# Variants of a minibinder against Regulator of sigma D

The target is Regulator of sigma D, a bacterial anti-sigma factor. The site is a helical surface where aromatic and aliphatic side chains lie among acidic ones.

Target sequence: MLEGCKSAKERWGGVSDLIDGWLNERQNMLVLYCSMTGADPQGDDSRPLQEKLRNFCQLLVDYVSAGHFEIYEQLEQEAVEFGDKDALASSQQLFKAIQKNTGACLDFNDSCETLGNIAELQATLSMIGETLEERFSLEDQLIAMLHNSHKDEAGEYAVG

Starting binder, 79 residues: AEKKRNLRKIRVLLDHKDEVDAFIKANDGSFDASFAYARALLKEHGKLTGPEDDEEIADLLQTFMNHYMRYAKEFLGLN

Predicted structure:
């Protein structure tokens, strides 16, 4: 997936490194999510659920923060510097959806203190899981449009 | 820790999205007016309690408001 971006990385190496680190944060958050939902019955599920939830909310905040305060601006700057006006125009609708999604992420964070029973917990975790799935799809589209749009100018083919 | 505090500041803006959007529209998408409004809102909700808080968030809030305003103007029918 990101192999075509390595030559763009040499030109814009800081942006590619930021994206890689950000996606690693995404992976860490998903591992903890799966541990809490029972999708990892053989995992290290020995920690109290309240501790796991606190850590998940911390990772969620870190991930969302990196997007709004680092990643999105860097993606736009790269597209501007490559002159890709079509990608920039298309990204506006994705950012609108992401802003609404951020509200849902923060609503989850606020509701974490009300998790008093298993049914309520399961419903809340299911909701944040859907919210994150939507968010990751939007962010993957941003990366494809704003970062991958430079592959032809970098002289590489997408390896698909 | 620092990223958490700063995103929690942004949460205040997102929790008051209708008021923020109304202000942006009433001021024709002026960045300077909207940025000042955002800071006043954060101060009102106890999120800017000293100069360290104010300096810590300043560049990050500028980045967020630049992106927020770009898309809010489209939704609000502004130029």

Binder helix 1 initially lies against target V61, V64, F69 and L106, and helix 3 against target H68, F69, E73 and E76. All structures and binding effects described here are computed, not measured. Each mutant alters the template, the best binder so far, which changes only where stated.

## 1. K4N+Y71T

In the starting binder, K4 on helix 1 rests against target V61, and Y71 on helix 3 against target Q92 and F95. The change loosens the binder's predicted hold on the target. No reliable pose emerges, so the new contacts are unknown and neither mutation can be singled out.

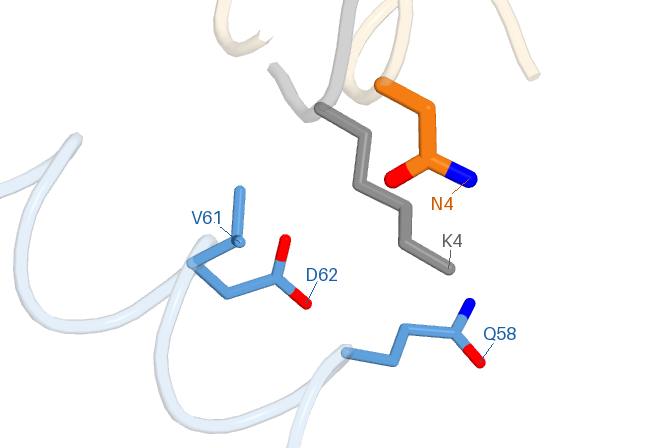
K4N laid onto the template's pose near target Q58, V61 and D62, with the old side chain gray, the new one orange and target residues blue. Throughout, dashed lines are the polar contacts of just the one model drawn; a bond that most other predictions lack is treated as absent in the text.

## 2. F64T+F75Q

On helix 3, binder F64 contacts target H68 and F69, while F75 contacts target K96. Predicted target engagement is reduced relative to the template. The mutant cannot be placed with confidence, leaving the loss of aromatic surface a plausible but unconfirmed cause.

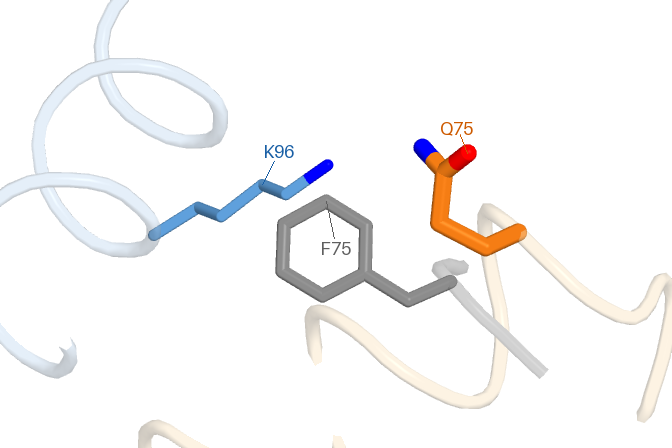
F75Q laid onto the template's pose beside target K96.

## 3. R70N+Y71H

Binder R70 forms a salt bridge with target E76, and its neighbor Y71 meets target Q92 and F95. In the presence of R70N+Y71H, modelled binding appears diminished. Smaller polar residues may cover this surface poorly, but the pose is too uncertain to tell.

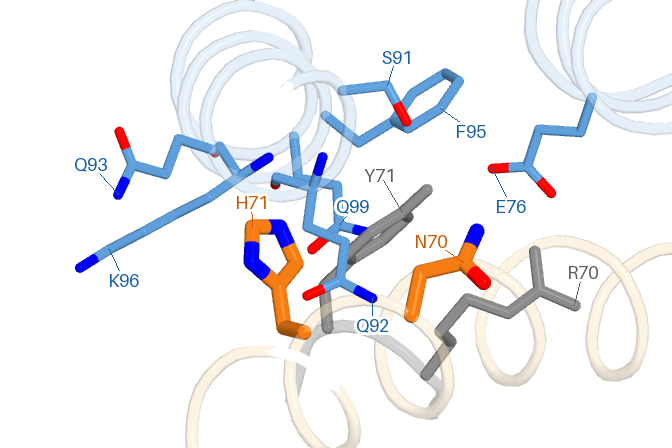
R70N+Y71H laid onto the template's pose near target E76, Q92, F95 and K96.

## 4. I10Y+L60V

Binder I10 on helix 1 and L60 on helix 3 both lean on target F69. Predicted affinity shows a large improvement, and this mutant becomes the template.

Y10 reaches target H68 as well as F69, and V60 stays on F69, although binder F64 leaves it. Binder N66 gains a hydrogen bond to target E73, while R70 hydrogen-bonds to target Q77 and touches V80. A larger ring paired with a smaller aliphatic residue may seat the helices better; their separate contributions are unresolved.

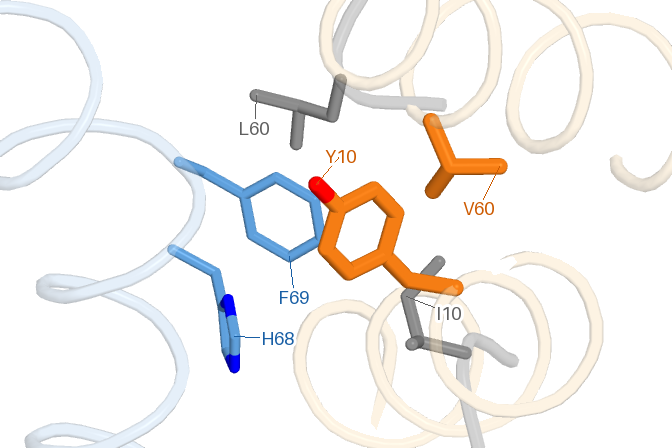
I10Y+L60V with target H68 and F69.

## 5. Y10M+R70N

Binder Y10 covers target H68 and F69; R70 pairs with target E73 and E76 and also contacts Q77 and V80. With these mutations, binding drops sharply in the model.

The pose shifts: M10 retains only F69, N70 has no stable partner, and binder Y71 leaves target L88 and Q92. New contacts, including binder H67 with target Y72, do not appear to compensate. Reduced packing at either mutated position could explain the decline.

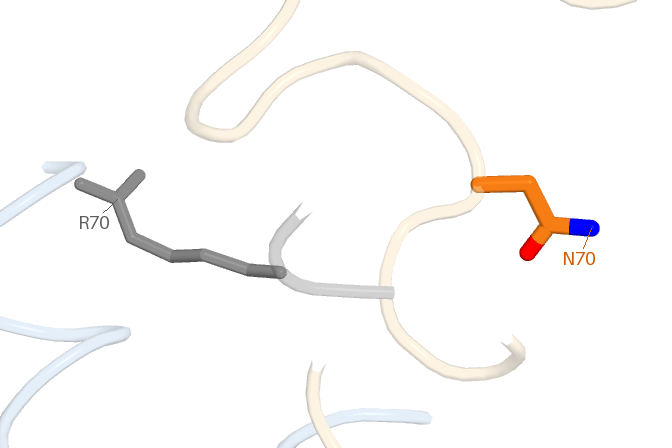
R70N with the template laid onto the new pose and no target residue close enough to draw.

## 6. K17E+K43E

Binder K17 on helix 1 only grazes target Q99, and K43 on helix 2 has no persistent target contact. The predicted effect is a looser hold.

E17 gains a salt bridge to target K96, E43 remains unengaged, and binder R70 loses its hydrogen bond to target Q77. The contacts explain little, though added negative charge may be unfavorable against an acidic target.

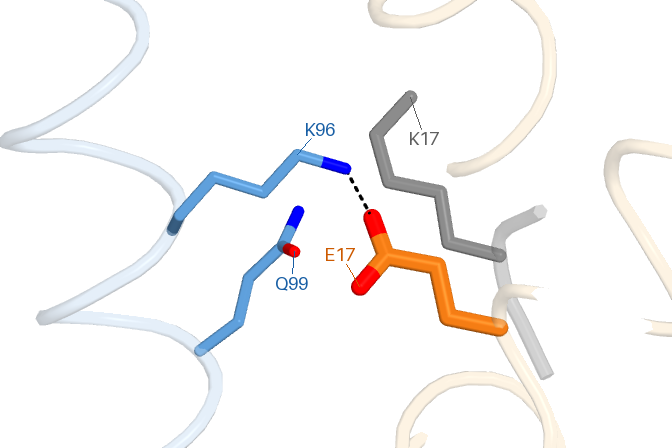
K17E with target K96 and Q99.

## 7. K3Q+H67Y

On helix 1, binder K3 forms a salt bridge with target D62 and touches S65; on helix 3, H67 hydrogen-bonds to target E76. Computed engagement is greatly reduced relative to the template.

Q3 merely brushes the surface, Y67 lies against target E76 and F95 without the hydrogen bond, and binder R70 loses its pairing with target E73. Losing these polar interactions is a likely cause, though the cost cannot be divided between the mutations.

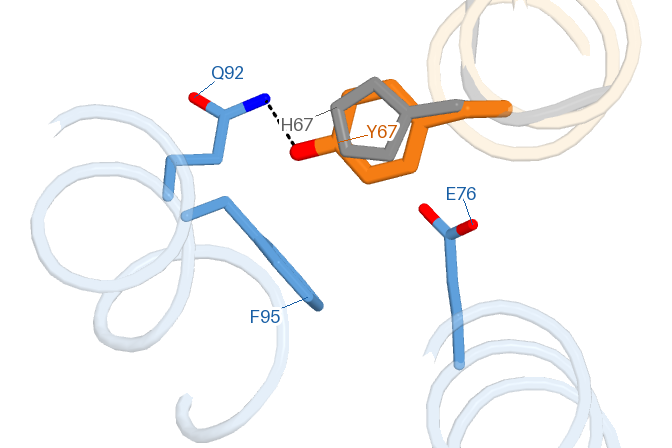
H67Y with target E76, Q92 and F95.

## 8. L7F+R8V

On helix 1, binder L7 nestles among target V64, S65 and L106, while R8 pairs with target D110. In this mutant, predicted binding appears strongly diminished. No dependable pose is obtained. Phenylalanine may be too bulky for the leucine's place, but R8V could also contribute.

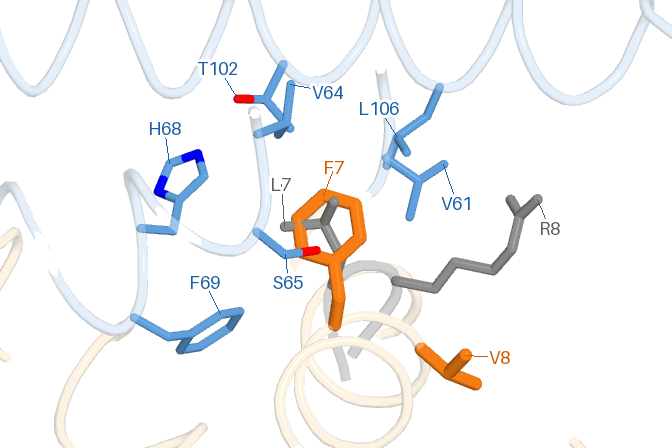
L7F+R8V with target V64, S65, H68, F69 and L106.

## 9. D59F+R70I

Binder D59 on helix 3 has no lasting target contact, whereas R70 bridges to target E73 and E76 and contacts Q77 and V80. Predicted affinity improves, and the mutant is carried forward as the template.

F59 joins the cluster around target F69, and I70 rests on target E76. Binder N66 and H67 gain packing against target E73 and Y72, respectively, and K4 pairs with target D110. Added packing plausibly outweighs the arginine's lost salt bridges, which are often worth little when exposed to water.

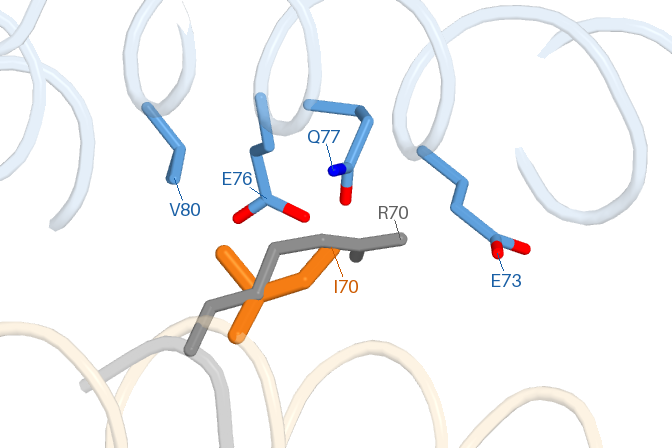
R70I with target E73, E76, Q77 and V80.

## 10. R11L+E74V

Binder R11 on helix 1 lies over target G103 and L106 and pairs with D107; E74 on helix 3 touches target V80. Binding rises in the model, making this mutant the template.

L11 settles on target T102, and V74 contacts target V80, K85 and L88. Binder L7 exchanges target V61 for H68. Nonpolar side chains probably suit these patches because they are less costly to bury than charges, although neither mutation is tested alone.

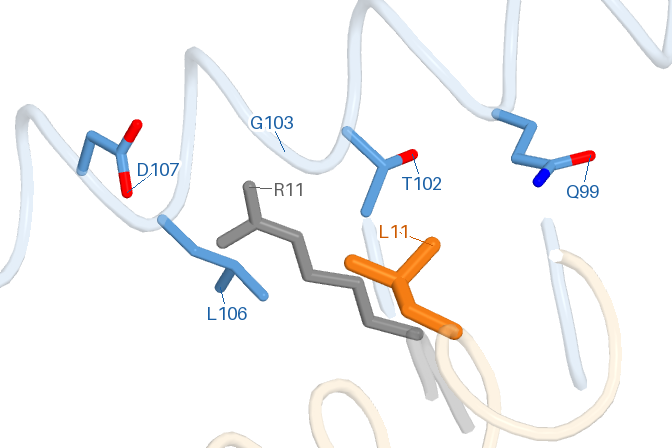
R11L with target T102, G103, L106 and D107.

## 11. K4I+R8I

Binder K4 hydrogen-bonds to target N109 and pairs with D110. R8 bridges to target D107 and D110 and hydrogen-bonds to the L106 backbone. The predicted hold is neither tighter nor looser, so the template stays.

I4 moves to target V61, and I8 only skims L106. The lost polar contacts may contribute little overall, or the new packing may offset them.

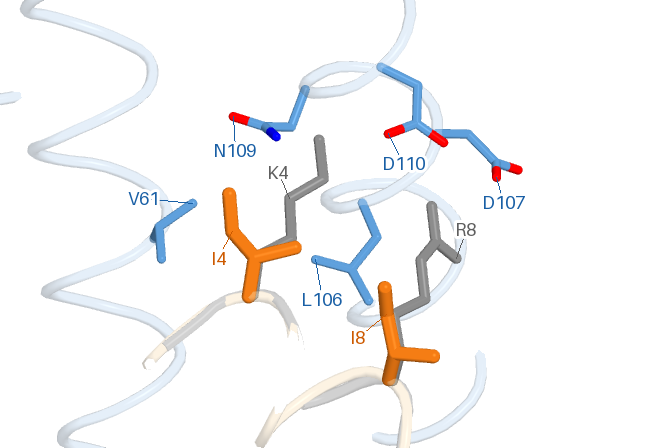
K4I+R8I with target V61, L106, D107, N109 and D110.

## 12. R8Y+V60F

Binder R8 engages target L106, D107 and D110, and V60 touches target F69. Modelled engagement falls far below that of the template.

Y8 keeps the L106 backbone bond and hydrogen-bonds to D110, without salt bridges. F60 still meets F69, but binder N6 loses that residue and K3 leaves target S65. Crowding around F69 is one possible reason, and a poorly suited ring at position 8 is another.

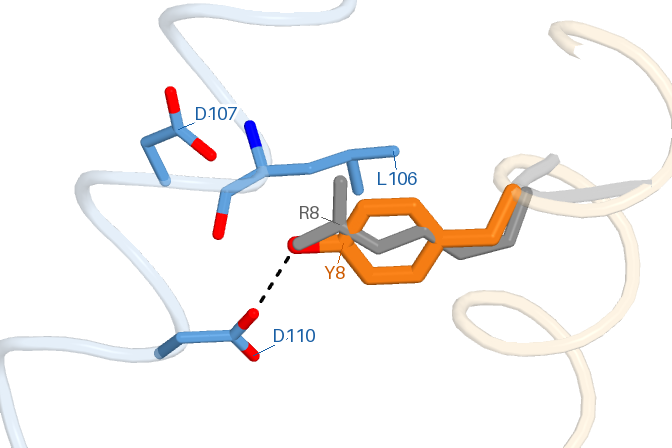
R8Y with target L106, D107 and D110.

## 13. R8K+V60I

The same binder positions change again: R8, facing target L106, D107 and D110, and V60, facing target F69. With R8K+V60I, predicted binding appears unaffected, and the template is retained.

K8 keeps only the D110 salt bridge, and I60 remains on F69. This suggests that the full arginine network is dispensable and that position 60 accepts a modestly larger branched side chain.

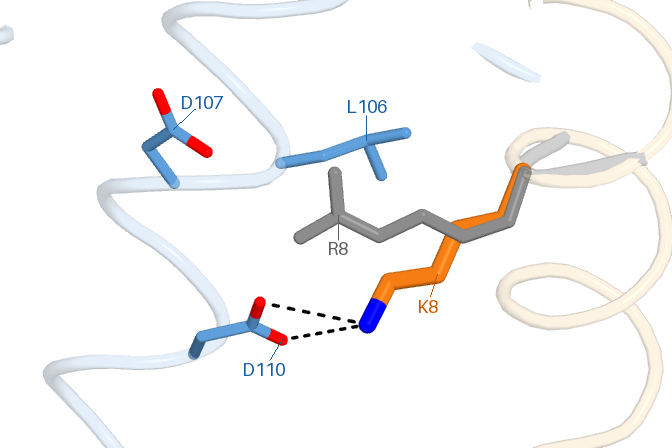
R8K with target L106, D107 and D110.

## 14. L14N+T63W

Binder L14 on helix 1 sits against target Q99, and T63 on helix 3 against target F69. Predicted affinity declines steeply from the template.

N14 adds a hydrogen bond to Q99, and W63 adds one to the backbone of target H68. However, binder V60, N66 and H67 lose packing against target F69, E73 and Y72, respectively. Tryptophan may disturb the fit of helix 3, and removing the nonpolar leucine may add to the cost.

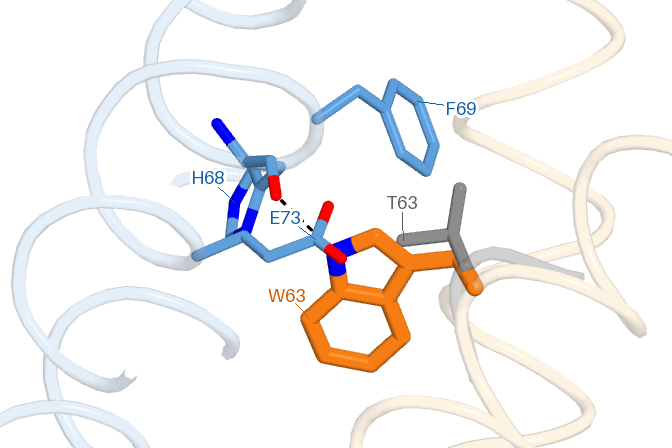
T63W with target H68, F69 and E73.

## 15. N6Q+Y10F

On helix 1, binder N6 touches target F69, and Y10 touches both H68 and F69. Binding holds steady in the model, and neither mutation is kept. Q6 and F10 preserve the same contacts, suggesting that the ring at position 10 matters more than its hydroxyl.

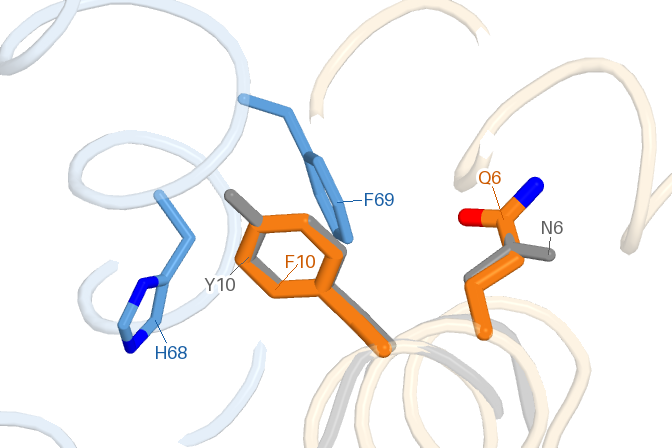
N6Q+Y10F with target H68 and F69.

## 16. I70L+V74I

Binder I70 lies along target E76 and Q77, and V74 among target V80, K85 and L88. The change leaves the predicted hold about the same, and the template stands. L70 additionally reaches V80, while I74 keeps the valine's partners. Both positions seem to tolerate similar aliphatic shapes.

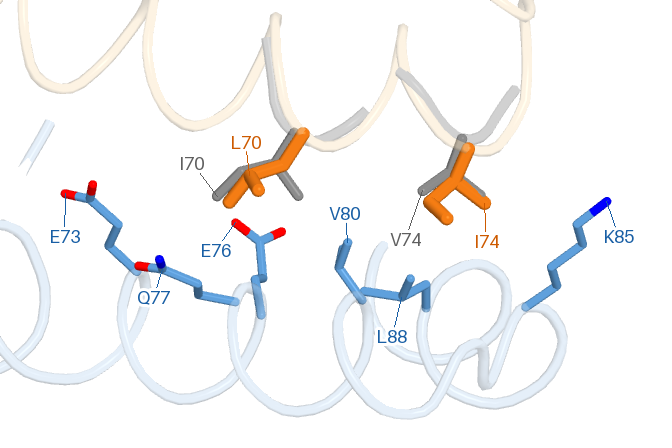
I70L+V74I with target E76, Q77, V80, K85 and L88.

## 17. R8F+N66Y

Binder R8 makes polar contacts with target D107, D110 and the L106 backbone, while N66 on helix 3 hydrogen-bonds to target E73. Computed engagement is reduced relative to the template.

F8 and Y66 retain only packing, against L106 and E73 respectively. Binder H67 also loses target Y72, and F75 loses target K85. Since R8I is tolerated in mutant 11, ring bulk or the missing N66 hydrogen bond seems a likelier cause than lost charge.

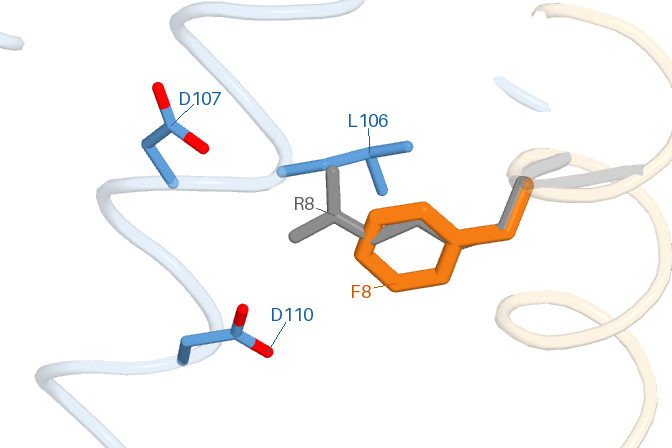
R8F with target L106, D107 and D110.

## 18. S30D+K47Q

Binder S30 and K47 lie in loops and make no sustained target contact. In the presence of these mutations, modelled binding appears unaffected, and they are not adopted. D30 and Q47 also stay off the interface, which probably accounts for the result.

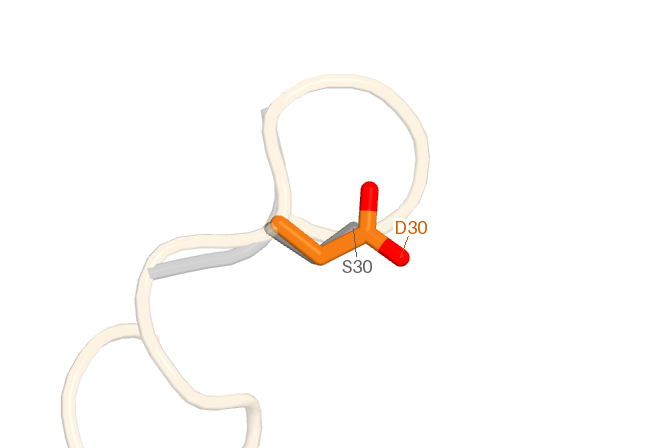
S30D, with no target residue near enough to be shown.

## Final design and target preferences

The best design is mutant 10, which carries I10Y+R11L+D59F+L60V+R70I+E74V. Its predicted binding is far better than that of the starting binder, and its interface is modelled with confidence.

Final sequence: AEKKRNLRKYLVLLDHKDEVDAFIKANDGSFDASFAYARALLKEHGKLTGPEDDEEIAFVLQTFMNHYMIYAKVFLGLN

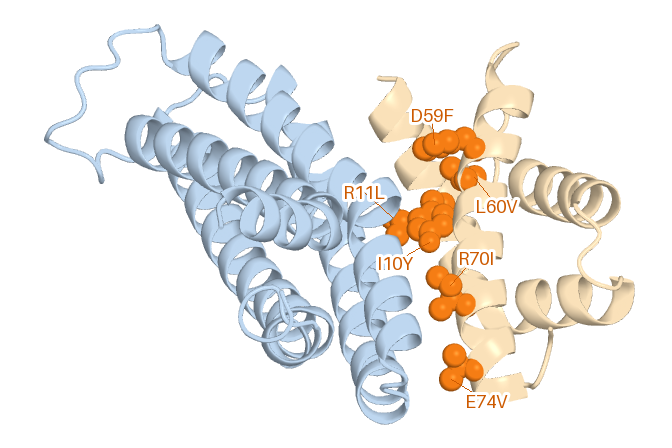
The final complex, with the target pale blue, the binder pale orange and side chains that differ from the start as orange spheres.

The predictions favor a closely fitted cluster around target H68 and F69, with leucine at binder position 7, aromatic rings at 10 and 59, valine or isoleucine at 60, and a small residue such as threonine at 63. To either side, they favor aliphatic residues at 11 against target T102, at 70 against target E76 and Q77, and at 74 against target V80, K85 and L88.

The favored designs also keep polar partners for the target's acids: binder K3 for D62, N66 for E73 and H67 for E76. The salt bridges of binder K4 and R8 appear more replaceable.

The predictions disfavor mutants with aromatic replacements at binder positions 7, 8, 60, 63, 66 or 67, smaller polar residues at 14, 64, 70, 71 or 75, or charge reversals at 17 and 43. Because the mutations come in pairs, each single-position preference remains an inference.